User: How does this nanobody sit on its target, an oligoribonuclease from unclassified Candidatus Saccharibacteria?

Target: MKDFKKARPTKLLWIDLEMTGLDPKKDVILEVAAEVTDFNFKTLGSYEAIIKHSNRKLKNMNEWSLKQHKASGLTEKIQTIGRPEKDVKLELAGFIKGHFGKEPAIIAGNSIHNDRLFITRWWPEIDELLHYRMMDVSSLKIWMQGKHRIEYKKKDVHRAFDDIQASIAEFQYYLEKLKK

Starting nanobody: DVQLVESGGGLVNPGGSLRLSCAASGRSISNYTMGWFRQAPGKEREFVVAIGYSGRTYDAVSLEGRFTISRDNAKNTVYLQINSLRPEDTAVYYCASLPSVIYTDGGLTPPFVYWGQGTLVTVSS

Modelled complex:
């Protein structure tokens, strides 16, 4: 009985990363948010942290990223509440192990493969805890647009919604549309 | 660097409501996770509610949503609204600022950075 239930996923690890750019070989992780939910989207746990980096590293990001992170206030937060990356990795690993035990965690989000590339490059210890499969909301977005001509417009959703909650809401929106 | 001063505690009747304030000085709270904790006589300090630097809120599950946190960045102040007060809510309530949030099933295990002095809430029995 127990072994058959271990094959069925019961929880999702929603992840959103902020980075200095799009190239995992040279760009680094600046912020992580994670949320564990069941398959009814009940929140079971949450983690968020901003990672400390040198001013030189922050100045080396491209102009677009620098502008974006300054406008969002992230650059200031890195300088004030940024934490050592080693500590963030340990905390996140403990958070994942606490919720999933020895079960590999399936990560979820929009274009989650991009987040996975950074995790694989910079946080191999975290990557070892993750399932190889991912739940990408963007895959369902493509299906809904192509098959049903249905679009999800974030502007019609709550402005205070964080990126993870926005991804969950988008996925729920699609699921409701499919019931018909 | 940051100093936190709680206020608004006092004696209240069961079923009543109370709003606590946490005034911060030294630094802007908009960049911090802010939390409320409480310690009843003879017990360990326990998590009540927090608001992340992202604006997300986190609640202790055992408190059944009776506690609501809010933030006013212009006044550099965090509030705790306590509703449907019960005698077991009698405690010293503390404000804290935290660099990050680790929330797991109604618990918060943060690395604590700064604490206020606390404000006593007494609910008559």
């Amino acid at each position: 009985m127990k072994d058959f239930k271990k094959a069925r996923p019961t929880k999702l690890l929603w992840i959103d990363l902020e980075m200095t750019g799009l190239d995992p070989k040279k760009d680094v992780i600046l912020e992580v948010a994670a949320e564990v939910t069941d398959f009814n989207f009940k929140t079971l746990g949450s983690y968020e942290a901003i990672i400390k980096h040198s001013n030189r590293k922050l100045k080396n990001m491209n102009e677009w990223s620098l502008k974006q992170h300054k406008a969002s206030g992230l650059t200031e937060k890195i300088q004030t509440i940024g934490r050592p990356e080693k500590d963030v990795k340990l905390e996140l690993a403990g958070f994942i192990k606490g919720h999933f035990g020895k079960e590999p965690a399936i990560i979820a989000g929009n274009s989650i493969h991009n987040d996975r590339l950074f995790i694989t490059r910079w946080w191999p210890e975290i990557d070892e805890l993750l399932h190889y499969r991912m739940m990408d909301v963007s895959s369902l977005k493509i299906w809904m647009q192509g098959k049903h001509r249905i679009e999800y417009k974030k502007k019609d959703v709550h402005r205070a919604f964080d990126d993870i909650q926005a991804s969950i809401a988008e996925f729920q929106y699609y699921l409701e549309k499919l019931k018909k | 660097d940051v100093q936190l001063v709680e206020s608004g505690g006092g004696l209240v009747n069961p079923g009543g409501s109370l709003r606590l304030s946490c005034a911060a000085s030294g630094r802007s709270i908009s960049n911090y996770t802010m939390g409320w904790f409480r310690q009843a006589p003879g017990k360990e300090r326990e998590f009540v509610v927090a608001i992340g630097y992202s604006g997300r809120t986190y609640d202790a599950v055992s408190l059944e949503g009776r506690f609501t946190i809010s933030r006013d960045n212009a006044k550099n102040t965090v509030y705790l609204q306590i509703n449907s007060l019960r005698p077991e809510d009698t405690a010293v309530y503390y404000c804290a600022s935290l660099p990050s949030v680790i929330y797991t099933d109604g618990g918060l295990t943060p690395p604590f950075v700064y604490w206020g002095q606390g404000t006593l809430v007494t609910v008559s029995s």

Advisor: Its CDR3 runs along the target's strand from Leu44 to Glu48, pairing backbone to backbone. In CDR2, Tyr53 lies against the target's Glu48, Ile50, Lys77 and Ile81, while Arg56 forms salt bridges with its Glu35 and Asp162. CDR1 meets the target's helix at Glu76, Lys77 and Ile81. Numbering is sequential along each chain. All structures and outcomes here are computed, with nothing made or measured.

User: Do S100A and I102T together leave affinity intact?

Advisor: No, predicted affinity drops. The binder's Ser100 hydrogen-bonds to the target's Arg83, and Ile102 rests on its Tyr47 and Glu91. The pair removes a hydroxyl and shrinks a hydrophobic side chain, but with no reliable pose, neither can be singled out.

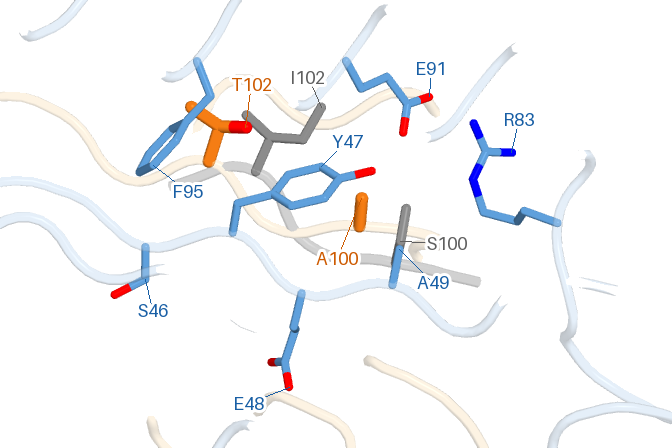
S100A and I102T near the target's Tyr47, Arg83 and Glu91, with old side chains gray, new ones orange and target residues blue. These views use one predicted model apiece and draw its polar contacts as dashes; only those that persist from model to model count as bonds in the text.

User: Would Y103H bind any differently from the best design so far?

Advisor: Yes, more weakly, by prediction. Tyr103 covers the target's Gly45 and Ser46 and bonds to the Ser46 backbone. Histidine's placement is uncertain; its smaller, more polar ring may cover the strand less well.

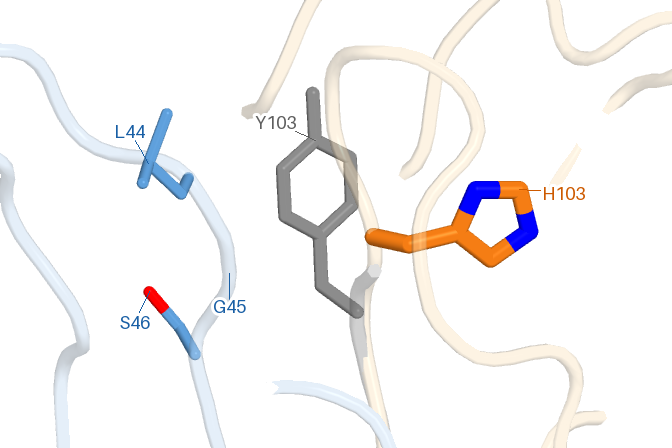
Y103H beside the target's Leu44, Gly45 and Ser46.

User: Does Y58D hold the target more firmly?

Advisor: No, less firmly in the model, with no dependable pose. Tyr58 lies on the target's Ser46 and hydrogen-bonds to its Glu48. Aspartate loses the ring and probably repels that glutamate.

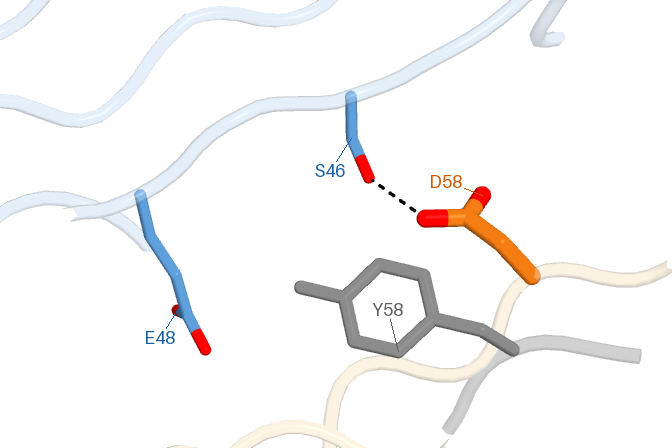
Y58D with the target's Ser46 and Glu48.

User: Does affinity survive P99A?

Advisor: No, computed affinity falls. Pro99 leans on the target's Arg83. Alanine offers less surface for that contact, a possible cause, though its pose is unresolved.

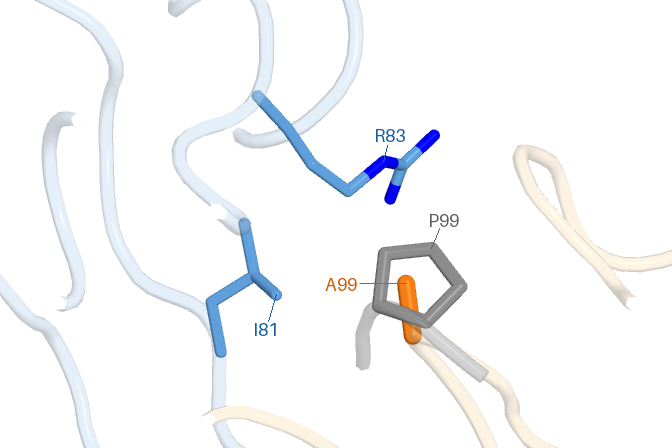
P99A laid onto the earlier design's pose, near the target's Ile81 and Arg83.

User: Would D105Y change binding?

Advisor: Yes, it is predicted to weaken. Asp105 bonds to the target's Leu44 through its backbone, which tyrosine could also do. The variant has no trustworthy pose, and the contacts leave the loss unexplained.

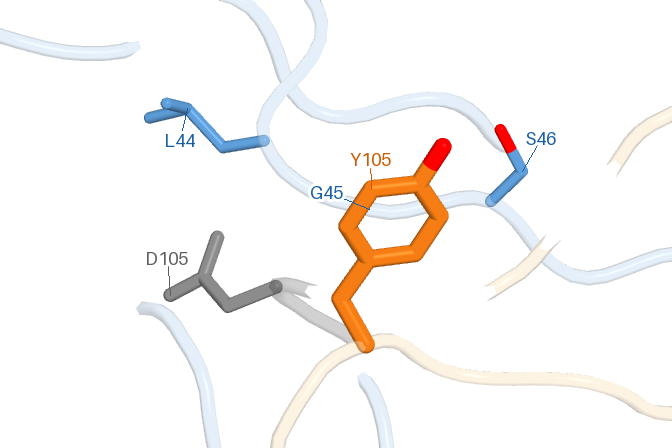
D105Y beside the target's Leu44, Gly45 and Ser46.

User: I'm curious whether G52S gives a firmer hold.

Advisor: Yes, the predicted hold is firmer, making this the best design so far. Gly52 only grazes the target's Glu48, whereas serine hydrogen-bonds to it. A small donor beside that carboxylate seems to outweigh Tyr103 losing contact with the target's Gly45.

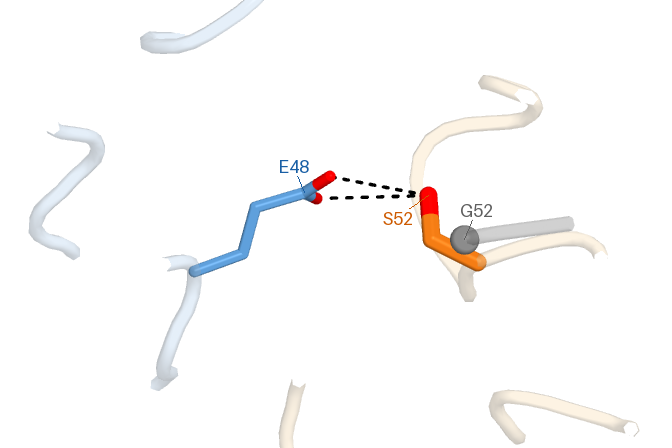
G52S next to the target's Glu48.

User: With Ser52 kept, do P99N and V101F preserve affinity?

Advisor: No, predicted affinity drops sharply. Pro99 touches the target's Arg83, while Val101 nestles against its Glu48 and pairs with that residue's backbone. No convincing pose emerges, and this design alone cannot separate the two substitutions.

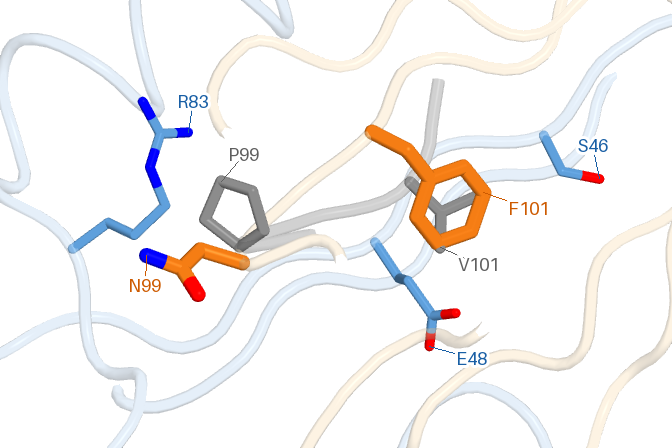
P99N and V101F near the target's Ser46, Glu48 and Arg83.

User: Would P99N with T109I bind differently?

Advisor: Yes, more strongly in the prediction, and both carry forward. Asn99 reaches the target's Ile81 as well as the Arg83 that proline touches. Binder position 109 makes no lasting target contact as either residue, and Asp105 loses its backbone bond to the target's Leu44. The broader contact at 99 may help, but the credit belongs to the pair.

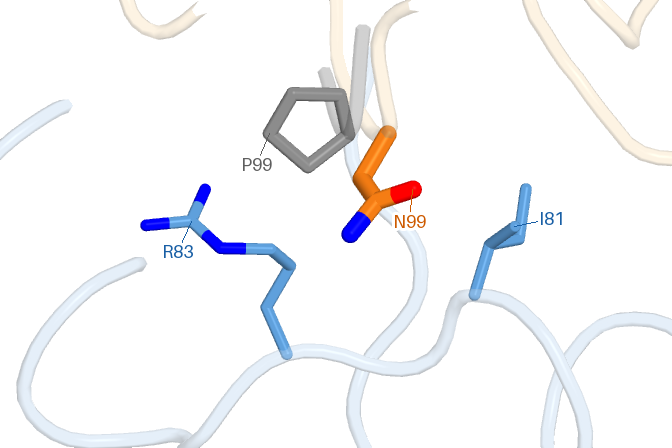
P99N with the target's Ile81 and Arg83.

User: Is the target held more tightly with T104A?

Advisor: No, far less tightly, as modelled. Thr104 touches and hydrogen-bonds to the target's His99. Alanine has no hydroxyl for that bond, which may be why no clear pose is found.

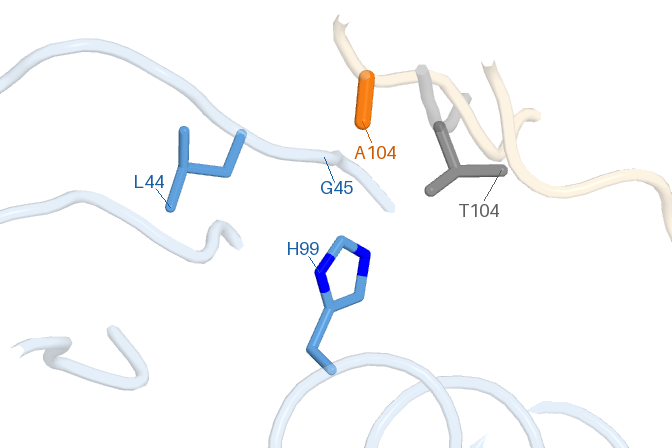
T104A near the target's Leu44, Gly45 and His99.

User: Does Y58S leave affinity intact?

Advisor: No, expected affinity falls steeply, and the pose is uncertain. Serine keeps a hydroxyl but is probably too short to cover the target's Ser46 and reach its Glu48 as tyrosine does. Since serine is neutral, repulsion alone cannot explain both losses at this position.

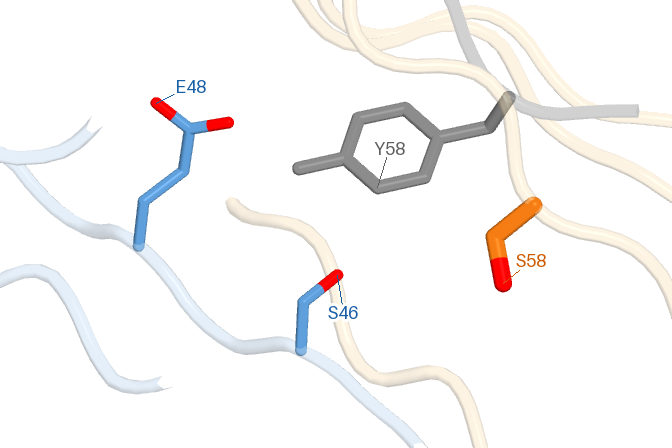
Y58S with the target's Ser46 and Glu48.

User: Would Y53R make a difference?

Advisor: Yes, predicted binding is much weaker. Tyr53 sits among the target's Glu48, Ala49, Ile50, Lys77 and Ile81, hydrogen-bonding to the backbone of the first two. Arginine has no settled pose; a flexible cation plausibly suits this partly hydrophobic site, beside a lysine, less than a ring does.

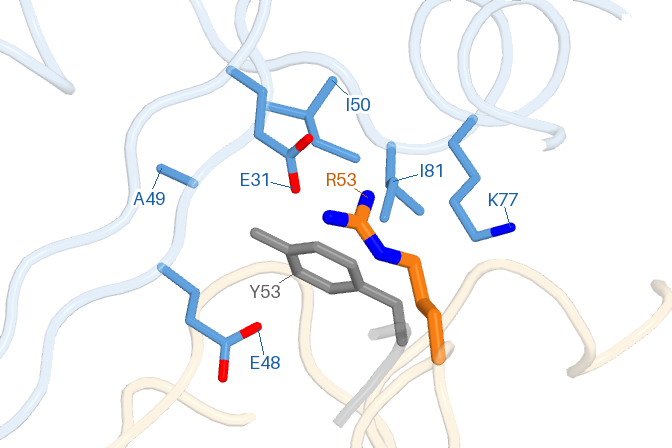
Y53R laid onto the earlier design's pose, among the target's Glu48, Ile50, Lys77 and Ile81.

User: Does V101F by itself tighten the hold?

Advisor: No, the computed hold is far looser. Phenylalanine only brushes the target's Ser46, Tyr47 and Glu48, losing valine's backbone bond and close fit. The binder's Asn31 also gives up its contacts with the target's Glu76 and its packing on Lys77, hydrogen-bonding to that lysine instead. The ring appears too bulky for the strand pairing, which could also explain the earlier loss alongside P99N.

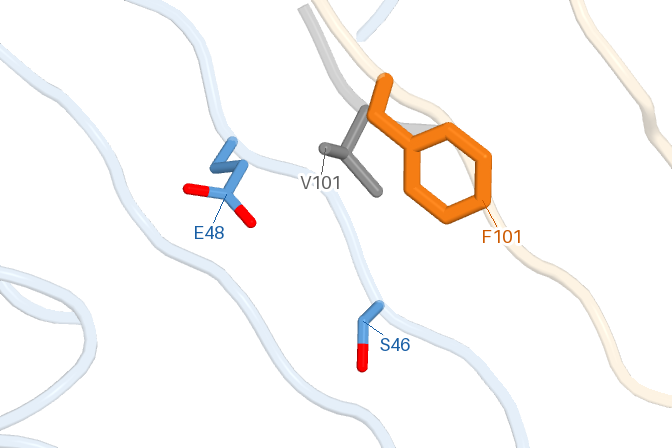
V101F beside the target's Ser46 and Glu48.

User: Is affinity maintained with S100D?

Advisor: No, it drops heavily in the prediction, with no credible pose. Ser100 fits against the target's Ala49 and hydrogen-bonds to its Arg83. Aspartate might seem a match for arginine, but it may be crowded there or repelled by the target's nearby Glu91.

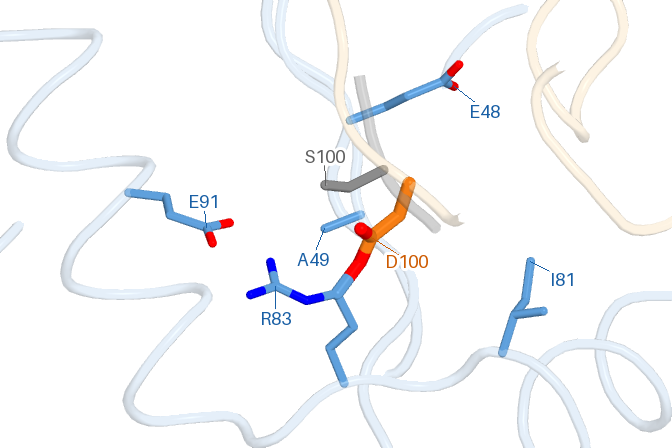
S100D near the target's Ala49, Arg83 and Glu91.

User: Would P111K alter binding?

Advisor: Yes, modelled binding is stronger, and this becomes the best design so far. Pro111 hardly reaches the target's Arg83 and Glu91, while the long, positive lysine forms a salt bridge with Glu91, the likely source of the gain. The binder's Ile102 loses contact with that glutamate, and Tyr58 now also rests on the target's Glu48.

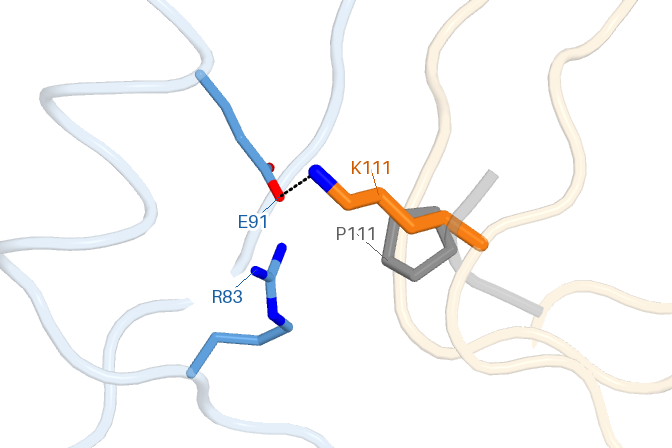
P111K with the target's Arg83 and Glu91.

User: Does V113A give a firmer grip?

Advisor: Yes, the predicted grip is firmer, so Ala113 stays. Neither valine nor alanine touches the target consistently, so the contacts do not account for the gain.

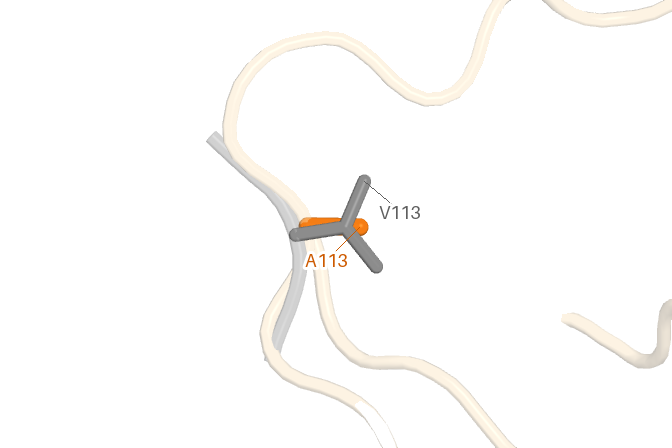
V113A, with no target residue close enough to draw.

User: Does V101N leave affinity intact?

Advisor: No, computed affinity plunges and the pose is unreliable. Asparagine is near valine's size, so bulk is probably not the whole story. Valine's branched, nonpolar side chain favors strand geometry and may support pairing with the target's Glu48 better than either replacement.

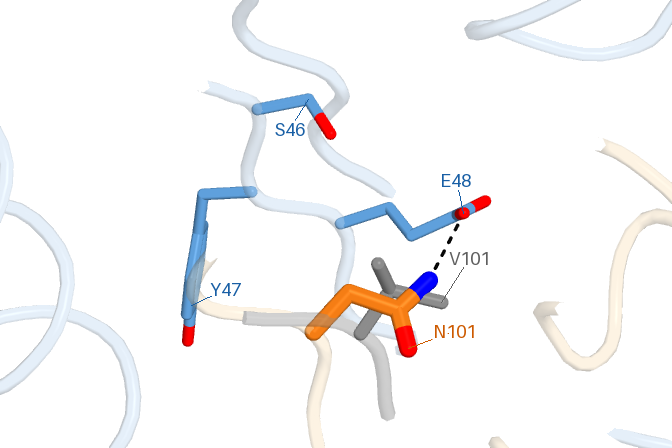
V101N beside the target's Ser46, Tyr47 and Glu48.

User: Would Y53K bind any differently?

Advisor: Yes, far more weakly, by prediction. Tyr53 fills the space between the target's strand and its Lys77 and Ile81, bonding to the Ala49 backbone. Lysine, like arginine, yields no firm pose, again suggesting that a positive chain cannot replace the ring.

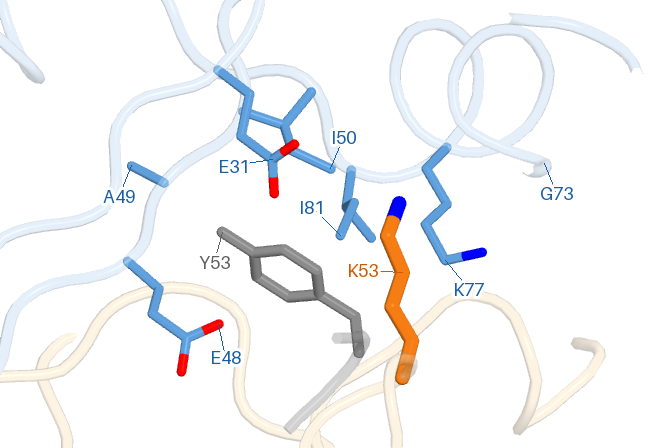
Y53K laid onto the earlier design's pose, among the target's Ala49, Ile50, Lys77 and Ile81.

User: Which design is best overall?

Advisor: The one combining G52S, P99N, T109I, P111K and V113A. It is predicted to bind far better than the start, with a confidently modelled interface.

Final nanobody: DVQLVESGGGLVNPGGSLRLSCAASGRSISNYTMGWFRQAPGKEREFVVAISYSGRTYDAVSLEGRFTISRDNAKNTVYLQINSLRPEDTAVYYCASLNSVIYTDGGLIPKFAYWGQGTLVTVSS

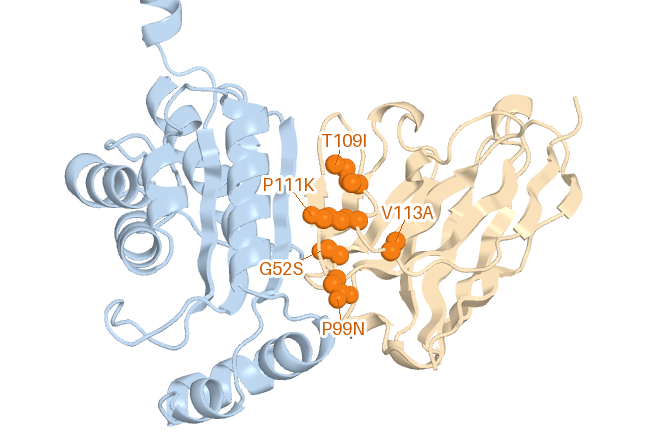
The whole final complex, with the target pale blue, the binder pale orange and side chains that differ from the start as orange spheres.

User: What does this target want from a binder?

Advisor: The predictions favor a CDR3 paired with the target's strand at Ser46 and Glu48, using a compact, branched Val101 and an aromatic Tyr103. Nearby they favor a small, neutral Ser100, a hydroxyl at Thr104 for the target's His99, and a positive Lys111 for its Glu91. Asn99 with Ile109, and Ala113, are favored for less clear reasons.

In CDR2, they favor tyrosines at 53 and 58, with Ser52, Ser54 and Tyr58 hydrogen-bonding to the target's Glu48. The salt bridges from Arg56 and the CDR1 contacts persist, though no substitution probes them.

They disfavor positive chains at binder position 53, short side chains at 58, aspartate at 100, bulky or polar residues at 101, histidine at 103, alanine at 99 or 104, and tyrosine at 105.